The target is the peptidase A2 domain-containing protein from Iris pallida.

Target sequence: MDLQDSACSGAMPNIVFTPQDMLIKTNLHDRPLYYTGYIGDVKVDRMHIDPGSSISIIPKGLLHHLRIPMHRLTPTSTAISGFNSGRSYPIGKIRLKYQIGDLQSEVTCYVIDADTSYNILLGRLWIHDYMIVPSTLHQYFKYVDKLGFVKTEFADIDPFKGVESYY

Starting minibinder sequence: MKEEIIKVFEFLAKNIKDPDYEKLYEKIKKVVKNSSKEELFEKLEELLKEYAEKNGLKFVSTHRGGVVIYTLKGIKDGKEVEYEMIINQ

Here is the predicted structure of the unmutated complex.
Amino acid sequence: MDLQDSACSGAMPNIVFTPQDMLIKTNLHDRPLYYTGYIGDVKVDRMHIDPGSSISIIPKGLLHHLRIPMHRLTPTSTAISGFNSGRSYPIGKIRLKYQIGDLQSEVTCYVIDADTSYNILLGRLWIHDYMIVPSTLHQYFKYVDKLGFVKTEFADIDPFKGVESYY
Amino acid sequence: MKEEIIKVFEFLAKNIKDPDYEKLYEKIKKVVKNSSKEELFEKLEELLKEYAEKNGLKFVSTHRGGVVIYTLKGIKDGKEVEYEMIINQ
Repeated sequence: MDLQDSACSGAMPNIVFTPQDMLIKTNLHDRPLYYTGYIGDVKVDRMHIDPGSSISIIPKGLLHHLRIPMHRLTPTSTAISGFNSGRSYPIGKIRLKYQIGDLQSEVTCYVIDADTSYNILLGRLWIHDYMIVPSTLHQYFKYVDKLGFVKTEFADIDPFKGVESYY
Repeated sequence: MKEEIIKVFEFLAKNIKDPDYEKLYEKIKKVVKNSSKEELFEKLEELLKEYAEKNGLKFVSTHRGGVVIYTLKGIKDGKEVEYEMIINQ
């Protein structure tokens, strides 16, 4: 149990970020938050936690790799402000269950037909639904689980290990 | 922000190819250009409600800190449709 010094007096524990908790012991980095987790029984890397996106995104190619058929998509005509309308728009949406460390979640993902550096982008709707406090500086996120305990999930150190380079 | 809202409705107008939605888009452009930021979303929602009523669709507006989601869902011309406009504030 990792409760902070004043959490016992309130309904919810304090969530604390300290220098000794940093995965990378310097601020001289610009790493995004990347995670490896599971969709069903399939291990999926390069899950990007991005507070700059309102929605969660999955490229069509990943669904094909997971052998998820297109008829599972909800055919929704979706337009999103600030989304790249000139290159790709969501072709539908799908609700997926996945696991990151101890965190189990269900996420509505918008499917795009485009190449991406990530396999899944996790946006603010998910971040807020699961009470997640991400820190790119610390390279982890914290959340309060169902039992009221603060949990920490560390990001991948080498999220692109084993990825083929395309020139 | 106002240009981004116009682009959201423009995109759907072009992809849905529904004359009533195109008329909605033209009204949206005027509202965005002529409304204060305080009144904008209320006026957008009035137009969307009118479109939904005319076309037999259910309109839902969801406001979640930093984003507004407009959903139009139902049966139009014998087919199930769902149109979704997601606006970052």

All structures and effects on binding described here come from computation, not from measurement.

The first mutant combines E84G and I87W, and predicted binding is much weaker than for the starting design. The binder's Glu84 normally forms a salt bridge with target Lys93, hydrogen-bonds to target Thr78 and Tyr110, and pairs its backbone with target Ser77 and Ala79. Glycine has no side chain and is a poor strand former, so it probably undermines all of this. However, the mutant cannot be placed reliably, and the bulky tryptophan may also be responsible.

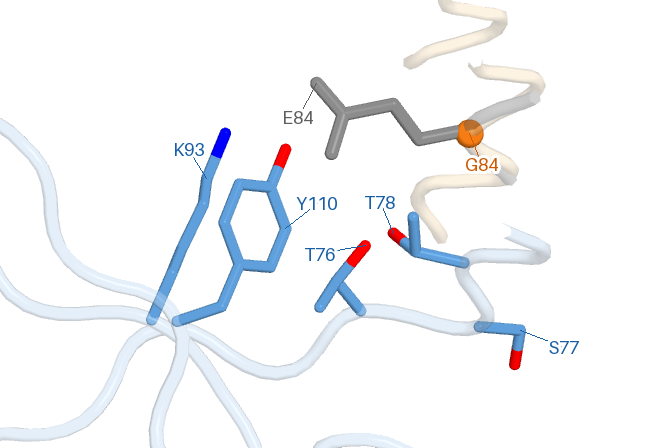
E84G near target Thr78, Lys93 and Tyr110, with the old side chain in gray, the new residue in orange and target residues in blue. In every panel, a dashed line is a polar contact in that particular model; only those that persist from model to model count as bonds in the text.

L12N with I87S is predicted to be strongly deleterious. Leu12, on the binder's first helix, rests against target Ser77 and Ala79, whereas the binder's Ile87 only grazes target Ser81. A shorter, polar asparagine may cover that target strand poorly, though without a trustworthy model of the complex this remains a guess.

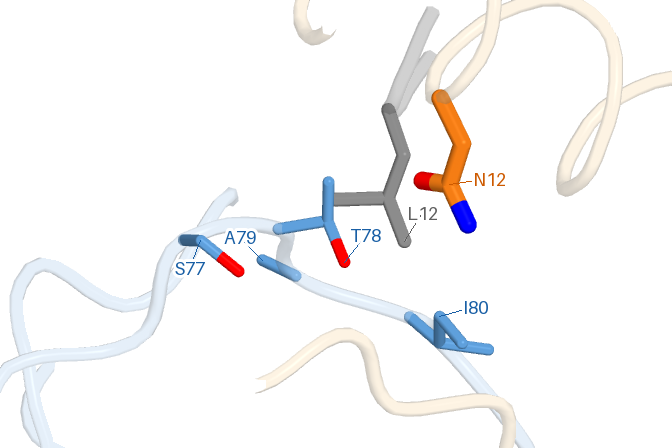
L12N beside target Ser77, Thr78, Ala79 and Ile80.

Combining F11L and L12W is heavily disfavored by the calculation. In the starting design, binder Phe11 lies against target Ala79 and Tyr89, next to the patch that Leu12 covers. Shrinking one side chain while enlarging its neighbor plausibly spoils the fit of the helix against the target, and no convincing bound arrangement emerges.

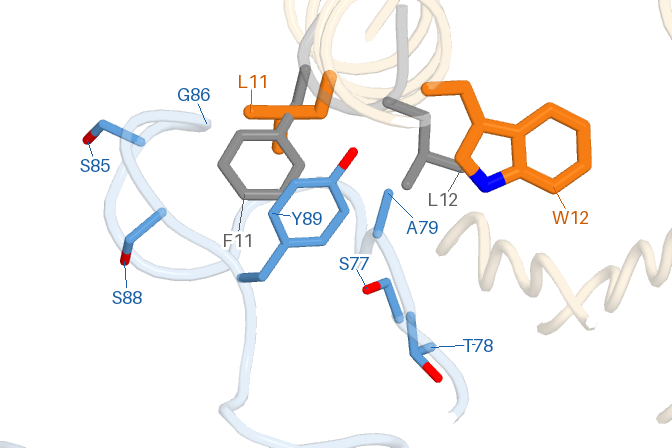
F11L and L12W, with target residues including Ser77, Ala79 and Tyr89.

With L12M, R64K and E84D together, the modelled interaction gets stronger. The binder's Met12 keeps leucine's contacts and also reaches target Thr78, perhaps because its unbranched chain adapts well to the strand. Binder Lys64 preserves the salt bridge to target Asp129 and the contact with target Leu125. Binder Asp84 gives up the hydrogen bond to target Thr78 but still engages Lys93 and Tyr110.

Elsewhere, binder Gly65 gains a backbone hydrogen bond to target Arg124, and binder Ile86 now touches target Ile55, suggesting a small shift in seating. No single substitution can take the credit, and all three are carried forward in the current lead.

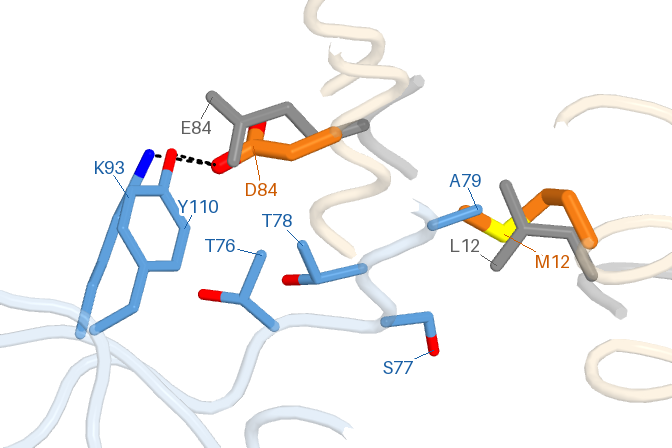
E84D and L12M among target Ser77, Thr78, Ala79, Lys93 and Tyr110.

Adding F11Y and V67I to the current lead is predicted to be neutral. The binder's Tyr11 meets target Ala79 and Tyr89 just as phenylalanine does, and its Ile67 adds target Arg124 to valine's contacts with Ser54 and Leu125. Meanwhile, binder Gly65 loses its hydrogen bond and binder Asp84 loses touch with target Thr76. The gains and losses may cancel, and neither substitution is kept.

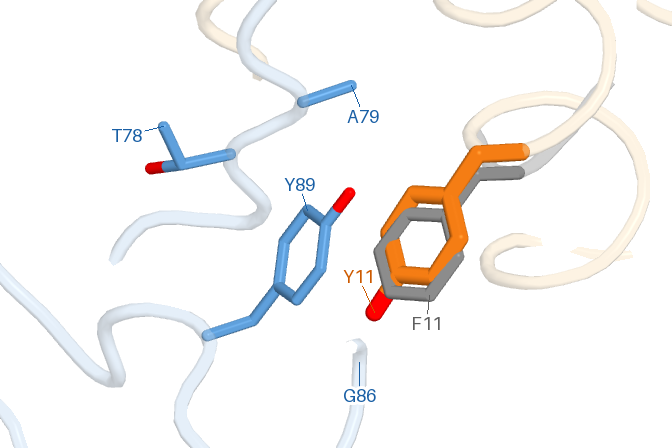
F11Y next to target Thr78, Ala79 and Tyr89.

For F11E plus D84F, predicted binding is far weaker. The first substitution puts a charge where the binder's aromatic ring meets target Ala79 and Tyr89. The second removes the carboxylate that pairs with target Lys93 and hydrogen-bonds to Tyr110. Either could explain why the calculation finds no dependable binding mode.

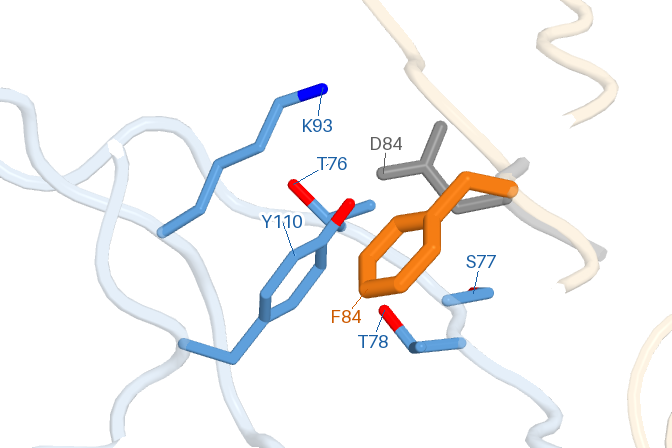
D84F laid onto the current lead's pose, near target Thr78, Lys93 and Tyr110.

The mutant carrying M12Q and G65H is predicted to be tolerated, with no net gain. Binder Gln12 covers the same target residues as methionine and adds hydrogen bonds to target Ser77, so a long, flexible polar side chain appears to fit here. Binder His65 trades glycine's backbone hydrogen bond to target Arg124 for contact with Leu125 and His128 and a hydrogen bond to Asp129. Binder Val67 and Asp84 lose contact with target Ser54 and Thr76, respectively. The current lead stays.

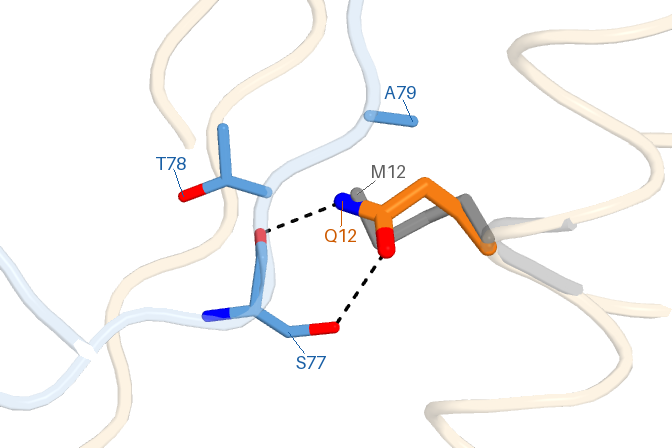
M12Q against target Ser77, Thr78 and Ala79.

K64L together with D84F is predicted to be severely damaging. These substitutions remove the binder's charged partners for target Asp129 and, at position 84, Lys93, and the model no longer settles on a complex. Hydrophobic side chains seem to be poor replacements for these salt bridges, although D84F is again not tested alone.

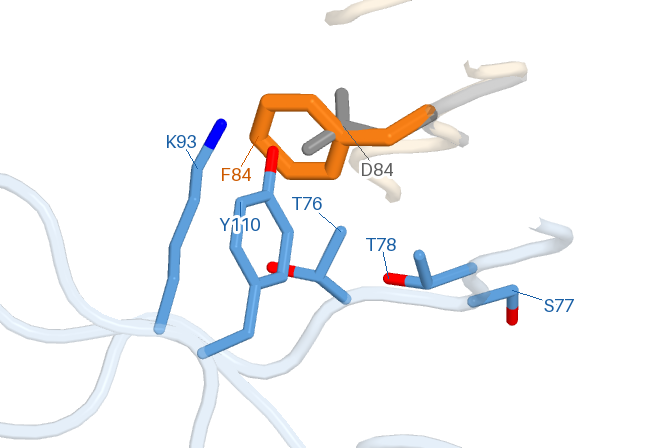
D84F superimposed on the current lead's pose, with target Thr76, Lys93 and Tyr110.

When M12S, E82Y and D84S are combined, the modelled interaction gets much weaker. The binder's Glu82 and Asp84 both form salt bridges with target Lys93, and this mutant removes both charges. Serine at binder position 12 is also probably too short to replace methionine's packing. These are inferences from the current lead, since the mutant's placement is uncertain.

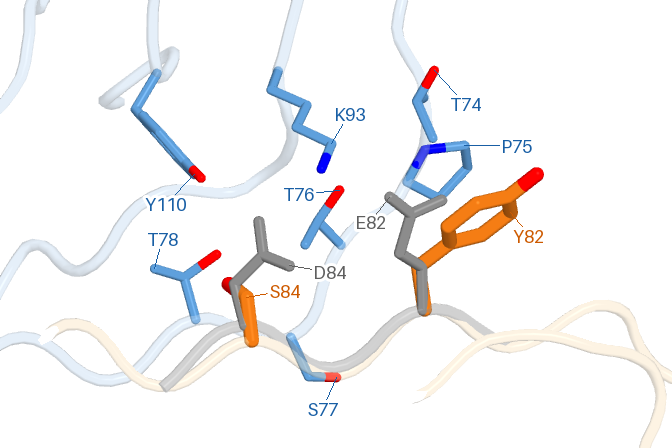
D84S and E82Y overlaid on the current lead's pose, around target Thr76, Lys93 and Tyr110.

The calculation strongly disfavors E82V with I86Q. In the current lead, binder Ile86 nestles among target Ile55, Thr78, Ile80 and Tyr110 while its backbone pairs with Ala79 and Ser81. Glutamine would bring an amide into that largely hydrophobic patch, and valine at binder position 82 cannot form a salt bridge with target Lys93. No credible complex is available to separate the two effects.

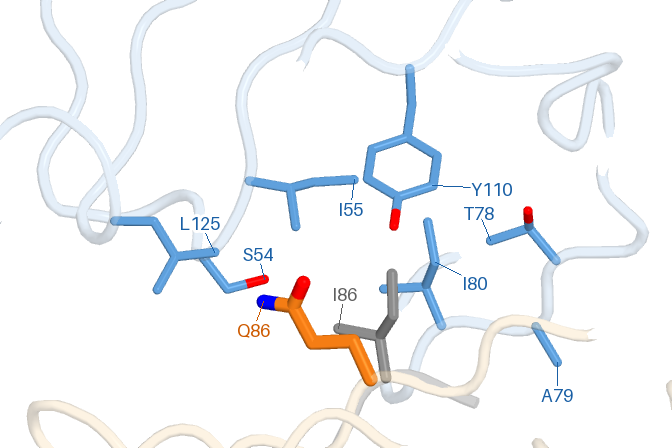
I86Q placed on the current lead's pose, among target Ile55, Thr78, Ile80 and Tyr110.

G65H, D84E and I87Q come next, and predicted binding is weaker. Binder His65 again exchanges the bond to target Arg124 for one to Asp129. Binder Glu84 recovers its hydrogen bond to target Thr78, and binder Gln87 remains peripheral. Further away, binder Val8 leaves target Ile80, and binder Asn88 loses its backbone-mediated hydrogen bonds with target Ser81. The longer glutamate may seat the strand less well than aspartate, which would fit the earlier gain with E84D, but neither mutant isolates that change.

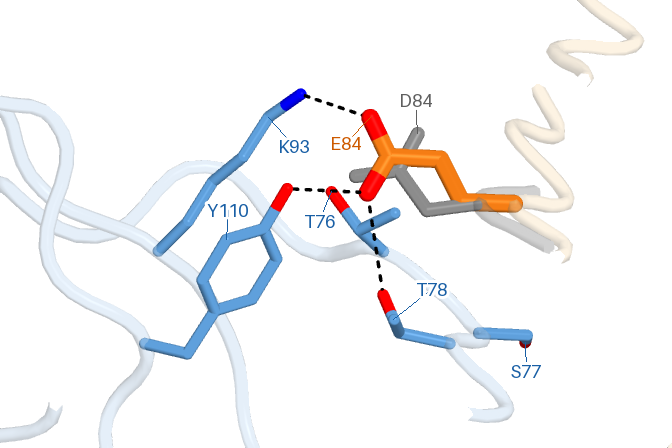
D84E facing target Thr78, Lys93 and Tyr110.

Y83R paired with N88L is predicted to be deleterious. Binder position 83 makes only marginal contact with either side chain. The binder's Asn88, by contrast, hydrogen-bonds with target Ser54, Ser81 and Arg124, and leucine retains only a backbone bond to Ser81. Binder Asp84 also loses its packing against target Thr78. The likeliest reading is that this polar corner of the target prefers a side chain that can hydrogen-bond.

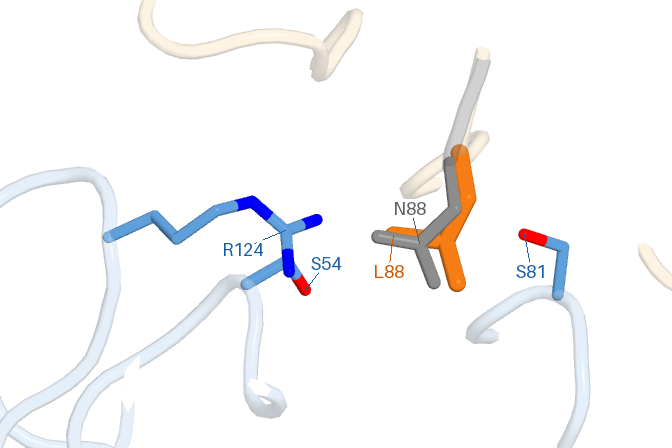
N88L near target Ser54, Ser81 and Arg124.

With E4S, E82S and I86N, predicted binding is much weaker. The binder's Glu4 only brushes target Ser81 and Gly82, so suspicion falls mainly on the other two substitutions. As with E82V and I86Q, a partner for target Lys93 disappears while a polar amide replaces the isoleucine facing target Ile55 and Ile80. Here too, the bound geometry is unresolved.

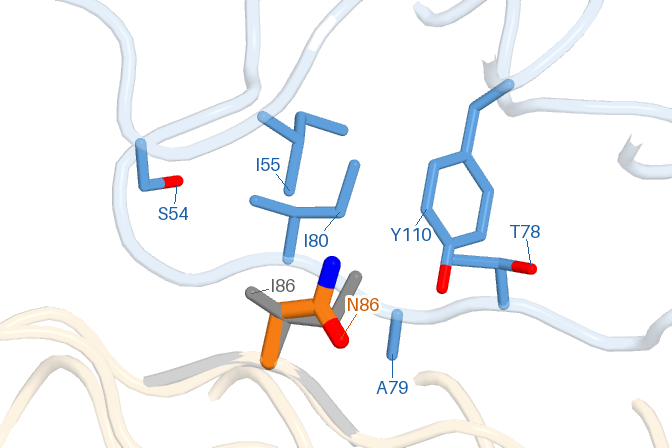
I86N mapped onto the current lead's pose, beside target Ile55, Ile80 and Tyr110.

The K64M and E82D mutant is predicted to be highly damaging. Binder Met64 still leans on target Leu125 but cannot form the salt bridge to Asp129. Binder Asp82 keeps both its backbone pairing with target Ser77 and its salt bridge with Lys93. The lost positive charge is the clearest change, and it fits the result for the mutant containing K64L, although the shorter acid at position 82 may carry its own cost.

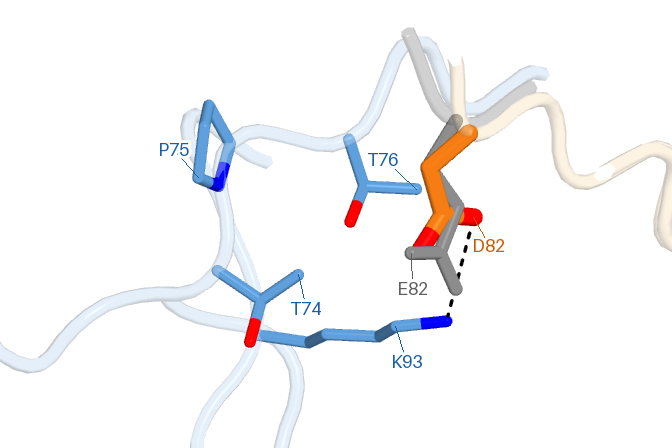
E82D alongside target Thr74, Pro75, Thr76 and Lys93.

F11H with G65A is predicted to be beneficial. The binder's His11 maintains the ring contacts with target Ala79 and Tyr89. Its Ala65 keeps the backbone hydrogen bond to target Arg124 and adds packing against Arg124, Leu125 and His128. A methyl group thus seems able to reach the target helix without sacrificing the bond that histidine loses at this position, though F11H may contribute too. Both substitutions join the current lead.

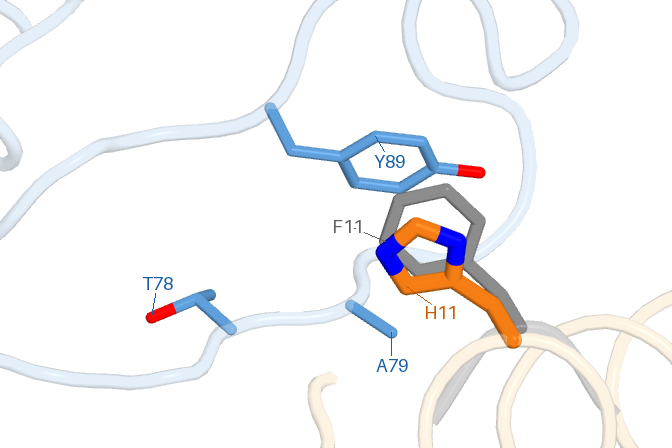
F11H beside target Thr78, Ala79 and Tyr89.

On that background, V8I, E82Y and D84Y make the modelled interaction far weaker. Tyrosines replace both binder acids that pair with target Lys93, removing charge and adding bulk. Isoleucine might also crowd the spot where binder Val8 meets target Ala79, Ile80 and Ser81, but the predicted complex is too uncertain to tell.

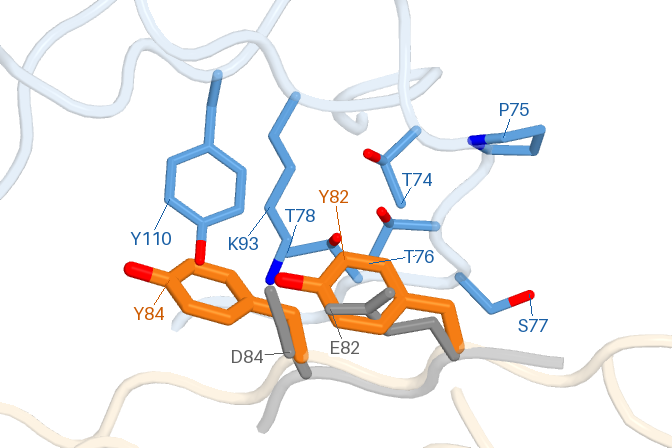
D84Y and E82Y laid over the current lead's pose, near target Thr76, Lys93 and Tyr110.

M12Y plus Y83E is strongly disfavored by the calculation. Binder Tyr12 touches only target Ser77, giving up Thr78 and Ala79. Binder Val8 loses target Ala79 and Ile80, and binder Glu4 loses its hydrogen bond to the backbone of target Gly82. New hydrogen bonds appear, including those from binder Glu83 to target Thr76 and Ser77, but they evidently do not compensate. A large ring at position 12 may displace the binder's helix, which would also fit the mutant containing L12W.

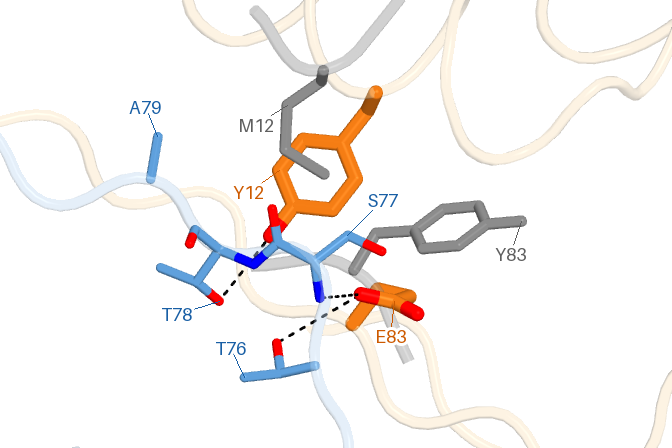
M12Y and Y83E along target Thr76, Ser77, Thr78 and Ala79.

The best design overall therefore carries F11H, L12M, R64K, G65A and E84D. Its predicted binding is much stronger than that of the starting design, and its interface is modelled with confidence.

Final sequence: MKEEIIKVFEHMAKNIKDPDYEKLYEKIKKVVKNSSKEELFEKLEELLKEYAEKNGLKFVSTHKAGVVIYTLKGIKDGKEVEYDMIINQ

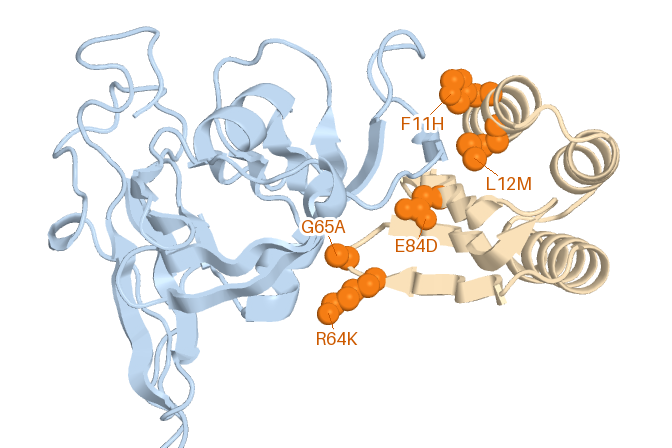
The whole final complex, with the target in pale blue, the binder in pale orange and side chains that differ from the start as orange spheres.

For this target, the predictions favor a binder strand that pairs its backbone with target Ser77, Ala79 and Ser81 and matches each side chain to the surface beside it. That means acids at binder positions 82 and 84 for target Lys93, with Glu82 and Asp84 in the best design. It also means a hydrophobic Ile86 for the patch around target Ile55, Ile80 and Tyr110, and a hydrogen-bonding Asn88 near target Ser54 and Ser81.

On the binder's helix, the calculations favor keeping Val8, a ring at position 11 against target Ala79 and Tyr89, and a long, flexible side chain at position 12, where methionine is in the best design and glutamine appears tolerated. Opposite the target helix, they favor a positive charge at binder position 64 for target Asp129, and a small alanine at binder position 65 that packs while keeping its backbone bond to target Arg124.

Because every mutant combines substitutions, these preferences are inferences. With that caveat, the predictions argue against removing the charges at binder positions 64, 82 and 84, putting polar amides at 86 or leucine at 88, and using either short polar or bulky aromatic side chains at 12.